The starting design is an 88-residue minibinder whose two helices lie along a helical stretch of its target, the K-box domain of Agamous-like MADS-box protein MADS2 from Vitis vinifera.

Target sequence: EQSSYREYLKLKSKFESLQRTQRNLLGEDLGPLNTKELEQLERQLETSLKQVRSTKTQFMLDQLSDLQNKEQVLVESNKALTRKLDEISVK

Starting design: LEYLKAQIRTQNDGLAGVKADISQTKKDYLDDAAEIDAEGGDDSLEKLIAANMKLARKLKTIEKKLEVLEKERNGISAEVAEAEAEIS

Structure prediction before any mutation:
């Protein structure tokens, strides 16, 4: 229960941080930022988008690989069944 | 027994189709992503999100096809086991 609450707080903190970054990226809360801070925010945006994109892409490519493995398992199973049927036919 | 062999051959045809679908899906996605990166432009992120959504739909379709083939294979496996029992 305490571990679950701690995990909730971590997720909530991460979500709030993402919301603040989103507001800055949409031009909100930019009034006090100087040019240097805006450049840093731009770099953070680029890095975050690249990381999210790369992670999601890799996850989906891994799913494709898992599906390919499942297909191969079924191919091997069908080979075994074919052999079994051939043995039955000879007898 | 020839009926069961015919069912396995039909299964193998379906599996070959799934293998081709997987290969084509991976190729199509990688080609789309590379084209979007090469073009750049203001809508590159939107185009990439669309490509990712297309990939997700294809993954789901392929997964469902494999589930059907797996269920059919399990039925065939049960019939083979029955045939083996009758011979012994």
């Amino acid at each position: 229960e305490q571990s679950s609450y701690r995990e909730y707080l971590k997720l909530k903190s991460k979500f709030e941080s993402l919301q603040r970054t989103q507001r800055n990226l949409l031009g909100e809360d930019l009034g006090p930022l100087n040019t240097k801070e805006l450049e840093q925010l731009e770099r953070q945006l680029e890095t975050s988008l690249k990381q999210v994109r790369s992670t999601k892409t890799q996850f989906m490519l891994d799913q494709l690989s898992d599906l390919q493995n499942k297909e191969q398992v079924l191919v091997e199973s069908n080979k075994a069944l074919t052999r079994k049927l051939d043995e039955i036919s000879v007898k | 027994l020839e009926y069961l062999k015919a069912q396995i051959r039909t299964q193998n045809d379906g599996l070959a189709g799934v293998k081709a679908d997987i290969s084509q899906t991976k190729k199509d996605y990688l080609d789309d992503a590379a084209e979007i990166d090469a073009e750049g432009g203001d809508d590159s992120l939107e185009k990439l999100i669309a490509a990712n959504m297309k990939l997700a739909r294809k993954l789901k379709t392929i997964e469902k096809k494999l589930e059907v083939l797996e269920k059919e294979r399990n039925g065939i496996s049960a019939e083979v086991a029955e045939a083996e029992a009758e011979i012994s």

The binder's Ile22, Leu59 and Leu66 meet the middle of the site, around target Leu64 and Leu67. Toward one end, its Ile8 and Val80 rest against target Leu81; toward the other, its Tyr29 and Leu48 reach target Thr57 and Arg53. All structures and binding effects here are computed, and none is measured. Each round mutates the working design, the best so far, beginning with this one.

## Round 1

Q: What happens when binder Ile8 goes to Ser and Leu59 to Thr?

A: The variant ranks about the same, so the start stays. Ser8 trades packing on target Asn78 and Leu81 for hydrogen bonds to Asn78 and Thr82. Thr59 keeps target Leu64 but loses Met60 and Gln63. The new polar bonds may offset the lost packing.

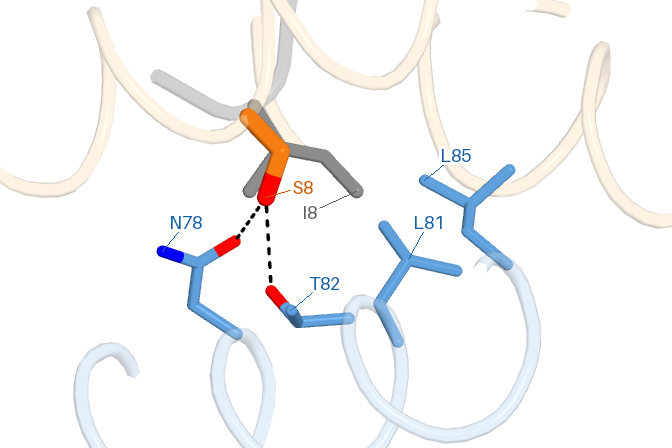
Ile8 to Ser, with the old side chain gray, the new one orange, and target Asn78, Leu81, Thr82 and Leu85 blue. Each close-up shows one of several predicted models, with close polar atoms joined by dashes; the text follows the consensus of the predictions, so the two can differ.

## Round 2

Q: How does binder Leu48 to Phe fare alone?

A: It gives a better predicted binder, now the working design. Leucine touches only target Arg53, while the ring also reaches Lys56, plausibly covering the hydrocarbon stems of both charged side chains. Binder Tyr29 loses its hydrogen bond to target Thr57.

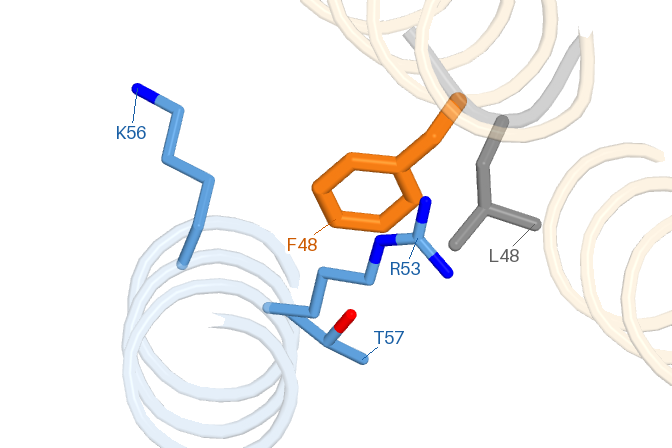
Leu48 to Phe beside target Arg53, Lys56 and Thr57.

## Round 3

Q: What about Lys5 to Arg and Ala33 to Leu, in the binder's first helix?

A: The pair ranks better and is carried forward. Arg5 keeps lysine's contacts, including the salt bridge to target Asp86, and adds a hydrogen bond to the backbone of target Leu85. Leu33 reaches target Thr57, where alanine has no steady contact. Either mutation could be responsible.

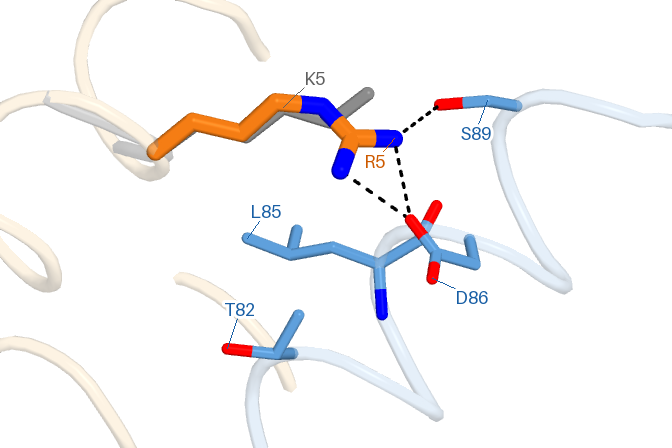
Lys5 to Arg with target Thr82, Leu85, Asp86 and Ser89.

## Round 4

Q: What follows from binder Gln11 to His, Leu59 to Met, Glu70 to Asp and Arg73 to Lys?

A: A slightly better predicted binder results and becomes the working design. His11 packs against and hydrogen-bonds to target Asn78, which glutamine only grazes. Met59 and Asp70 keep their predecessors' partners, while Lys73 loses target Leu81 and the hydrogen bond to target Ser77. No mutation's share is isolated.

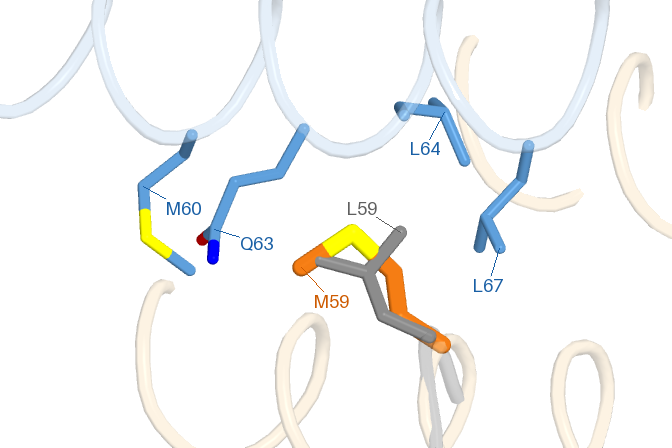
Leu59 to Met among target Met60, Gln63, Leu64 and Leu67.

## Round 5

Q: How do binder Gly17 to Glu, Leu55 to Ala, Ser77 to Ala and Glu84 to Asp compare?

A: They rank about level and are set aside. Ala55 largely lets go of target Met60, while Asp84 keeps the salt bridge to target Lys84 and adds one to Lys91, perhaps compensating. Ala77 still touches target Leu81, and binder position 17 stays off the interface.

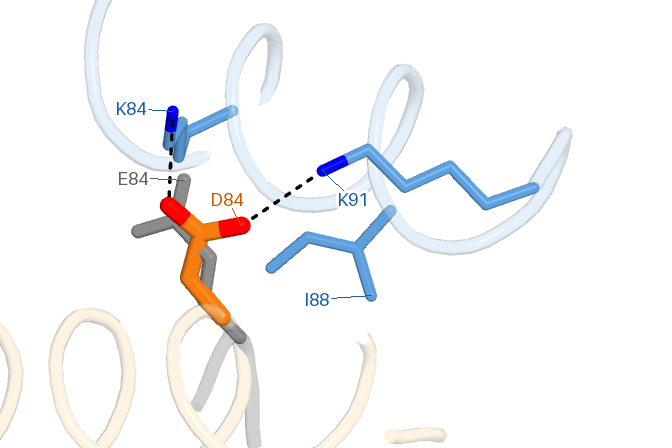
Glu84 to Asp near target Lys84, Ile88 and Lys91.

## Round 6

Q: And binder His11 to Asn, Leu55 to Ala, Thr61 to Ile and Glu72 to Gln?

A: The ranking hardly moves, and the working design stays. Asn11 preserves the hydrogen bond to target Asn78 without histidine's packing. Ala55 again withdraws from target Met60, suggesting that this contact is dispensable. Binder positions 61 and 72 have no steady target partner before or after.

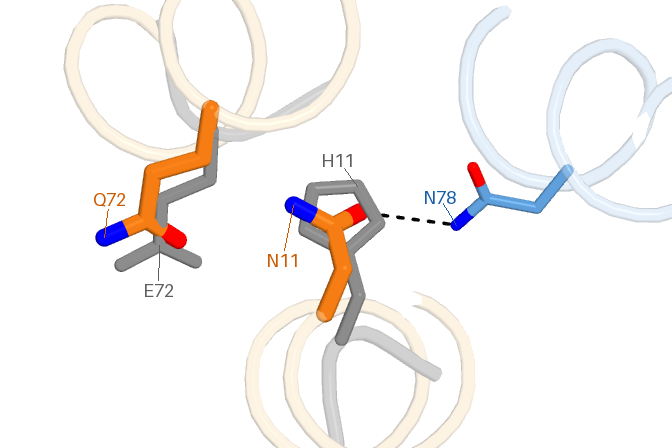
His11 to Asn and Glu72 to Gln, with target Asn78.

## Round 7

Q: What if the binder returns Asp70 to Glu and Lys73 to Arg?

A: Predicted binding is about unchanged, so neither is kept. Either acid rests on target Leu74. Arg73 regains target Leu81 and the hydrogen bond to target Ser77, while binder Ile76 leaves Leu81. These two positions seem unlikely to explain round 4's slight gain.

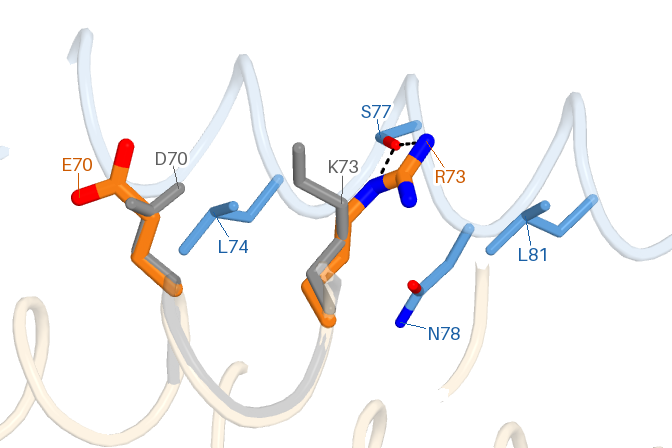
Lys73 to Arg and Asp70 to Glu along target Leu74, Ser77, Asn78 and Leu81.

## Round 8

Q: Where do binder Arg5 to Ile, Ser44 to Asp, Phe48 to Leu and Lys54 to Ile lead?

A: To a near tie, leaving the working design in place. Ile5 loses the polar links to target Asp86 and Ser89, Asp44 the hydrogen bond to target Arg53, and Leu48 the reach to target Lys56. Binder position 54 remains outside the interface. The contacts do not explain why these losses are tolerated.

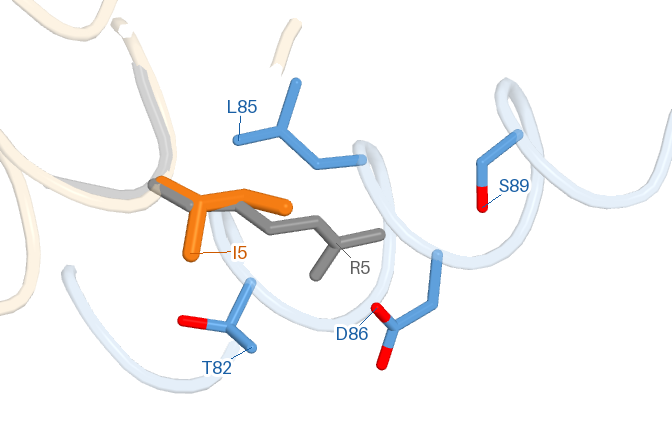
Arg5 to Ile beside target Thr82, Leu85, Asp86 and Ser89.

## Round 9

Q: What is the effect of binder Ile22 to Phe with Glu84 to Val?

A: The variant ranks slightly worse and is dropped. Phe22 holds target Leu64 and Gln68 but loses Leu67. Val84 keeps target Ile88 but cannot form the salt bridge to Lys84. A poorly fitting ring or the missing charge could account for the dip.

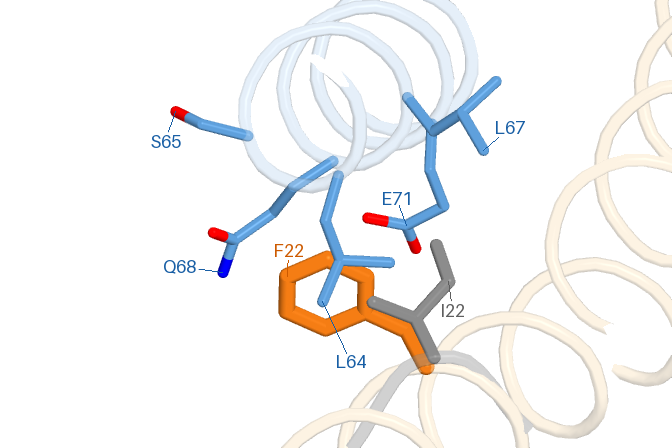
Ile22 to Phe with target Leu64, Ser65, Leu67, Gln68 and Glu71.

## Round 10

Q: How does the binder respond to Arg5 to Lys and Met59 to Leu?

A: It ranks much as before, and the working design stands. Lys5 retains the salt bridge to target Asp86, though not the hydrogen bond to Ser89. Leu59 covers target Gln63, Leu64 and Leu67, as methionine does. Conserved charge and hydrophobicity probably explain the tie.

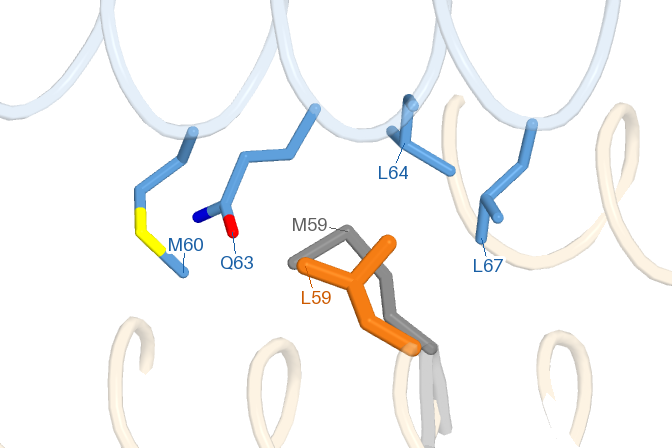
Met59 to Leu among target Met60, Gln63, Leu64 and Leu67.

## Round 11

Q: What comes of binder Ile8 to Val, Met59 to Leu, Lys64 to Glu and Val80 to Ile?

A: A comparable predicted binder, which is not adopted. The shorter Val8 exchanges packing on target Asn78 and Leu81 for a backbone hydrogen bond to Asn78, while binder His11 and Asn12 lose their bonds to it. The binder's Leu59 and Ile80 keep the same partners, and its Glu64 has none.

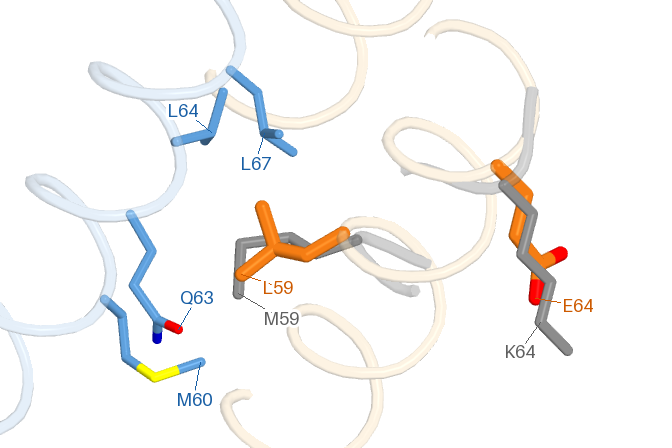
Met59 to Leu and Lys64 to Glu, with target Met60, Gln63, Leu64 and Leu67.

## Round 12

Q: What about binder Phe48 to Leu with Val80 to Ile?

A: The two rank about even with the working design, which stays. Leu48 loses target Lys56, and Ile80 keeps target Leu81 but loses Lys84 and Leu85. The advantage of phenylalanine in round 2 may therefore depend on the surrounding sequence.

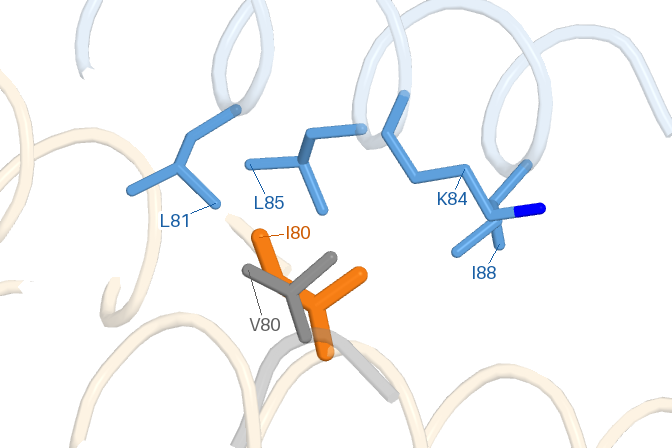
Val80 to Ile near target Leu81, Lys84, Leu85 and Ile88.

## Round 13

Q: How do binder Leu45 to Tyr, Ile62 to Met, Leu69 to Phe and Ser77 to Ile fare?

A: They make no clear difference and are not kept. Tyr45 settles against target Leu49 and Arg53, where leucine only brushes the arginine. As before, binder position 62 meets target Leu67, position 69 skims target Leu74, and position 77 touches target Leu81. Added bulk appears to buy little here.

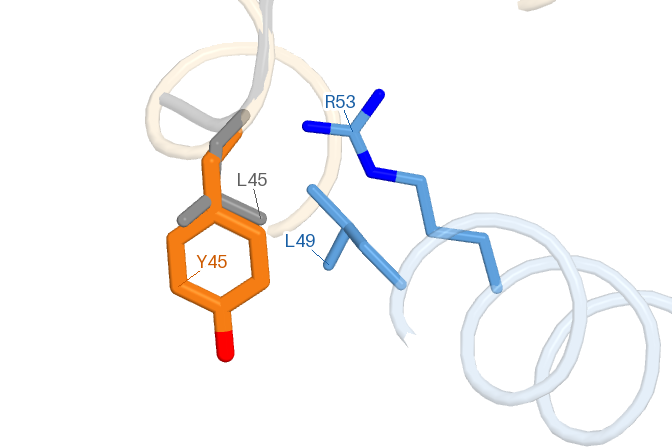
Leu45 to Tyr beside target Leu49 and Arg53.

## Round 14

Q: What happens with binder Tyr29 to Leu, Ser44 to Glu, Leu45 to Trp and Leu66 to Trp?

A: This is a far poorer predicted binder and is discarded. Beforehand, Tyr29 spans target Thr57, Met60 and Leu61, Ser44 and Leu45 lie by target Arg53, and Leu66 meets target Leu67 and Glu71. Afterward, the binder cannot be placed reliably, so new contacts explain nothing. Lost tyrosine packing or crowding by tryptophan may contribute.

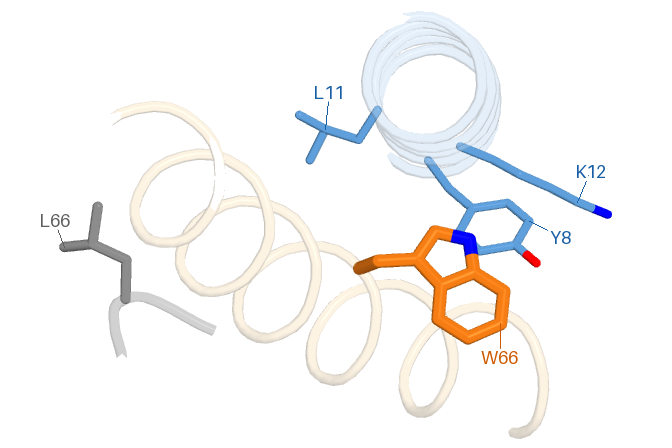
Leu66 to Trp, with the old binder laid onto the new pose, and target Tyr8, Leu11 and Lys12.

## Round 15

Q: And binder Leu1 to Met, His11 to Asn, Lys73 to Arg and Val80 to Ile?

A: The rank is similar, so the working design remains. Met1 keeps target Ile88 and swaps Ser89 for Leu85. Asn11 still bonds to target Asn78, Arg73 adds a hydrogen bond to target Ser77, and Ile80 retains valine's partners. Broadly similar chemistry probably accounts for the result.

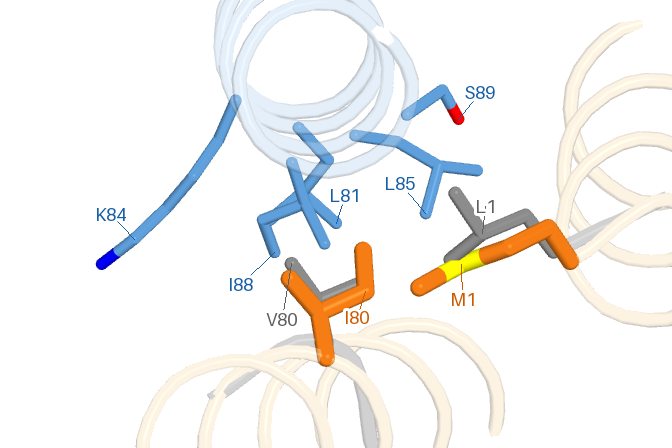
Val80 to Ile and Leu1 to Met along target Leu81, Lys84, Leu85, Ile88 and Ser89.

## Round 16

Q: What follows from binder Ile22 to Gln, Phe48 to Thr, Met59 to Phe and Val80 to Asp?

A: The variant ranks far worse and is set aside. Gln22 gives up packing on target Leu64 and Leu67, bonding to the latter's backbone instead. Thr48 loses target Lys56 and scarcely reaches Arg53, and Asp80 loses target Lys84 and Leu85, although Phe59 adds target Met60. Polar groups facing leucines are a likely cost, but no single cause is isolated.

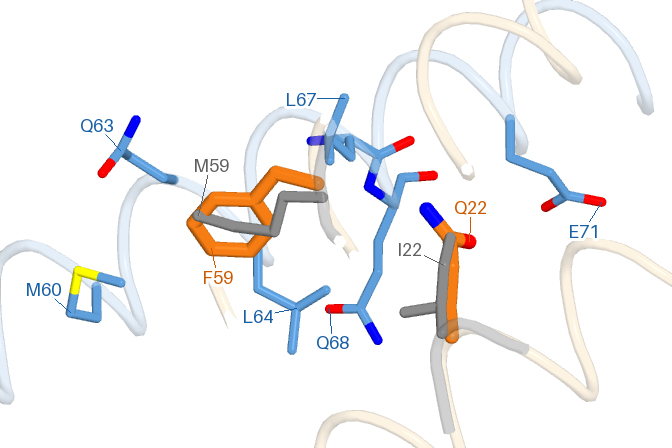
Met59 to Phe and Ile22 to Gln with target Met60, Gln63, Leu64, Leu67, Gln68 and Glu71.

## What this target wants

The best design overall is that of round 4: LEYLRAQIRTHNDGLAGVKADISQTKKDYLDDLAEIDAEGGDDSLEKFIAANMKLARKMKTIEKKLEVLDKEKNGISAEVAEAEAEIS

It carries Lys5 to Arg, Gln11 to His, Ala33 to Leu, Leu48 to Phe, Leu59 to Met, Glu70 to Asp and Arg73 to Lys. It ranks far better than the start, with a confidently predicted interface.

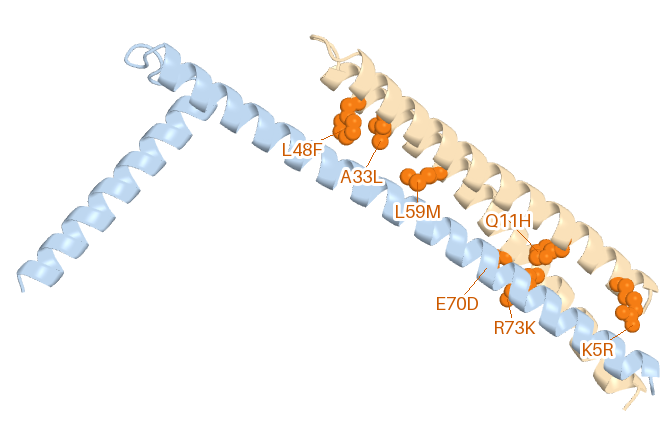
The final complex, with the target pale blue, the binder pale orange and side chains that differ from the start as orange spheres.

The predictions favor a long strip of medium-sized hydrophobic side chains: binder Ile22, Met or Leu at 59, and Leu66 around target Leu64 and Leu67, then Val or Ile at 80 against target Leu81 and Leu85. At one end, the favored design sets Tyr29 and Leu33 by target Thr57 and Phe48 across target Arg53 and Lys56, although leucine can serve at 48. Toward the other, it offers His11 as a hydrogen-bond partner to target Asn78 and Arg5 as a positive charge to target Asp86; both appear replaceable.

The predictions disfavor the combinations that put polar residues at binder positions 22 and 80, pair a ring at 22 with loss of the acid at 84, or shrink Tyr29 while adding tryptophan at 45 and 66. Each warning applies to a group of mutations, so the cautious choice is to preserve both the size and the hydrophobic character of the side chains facing the target's leucines.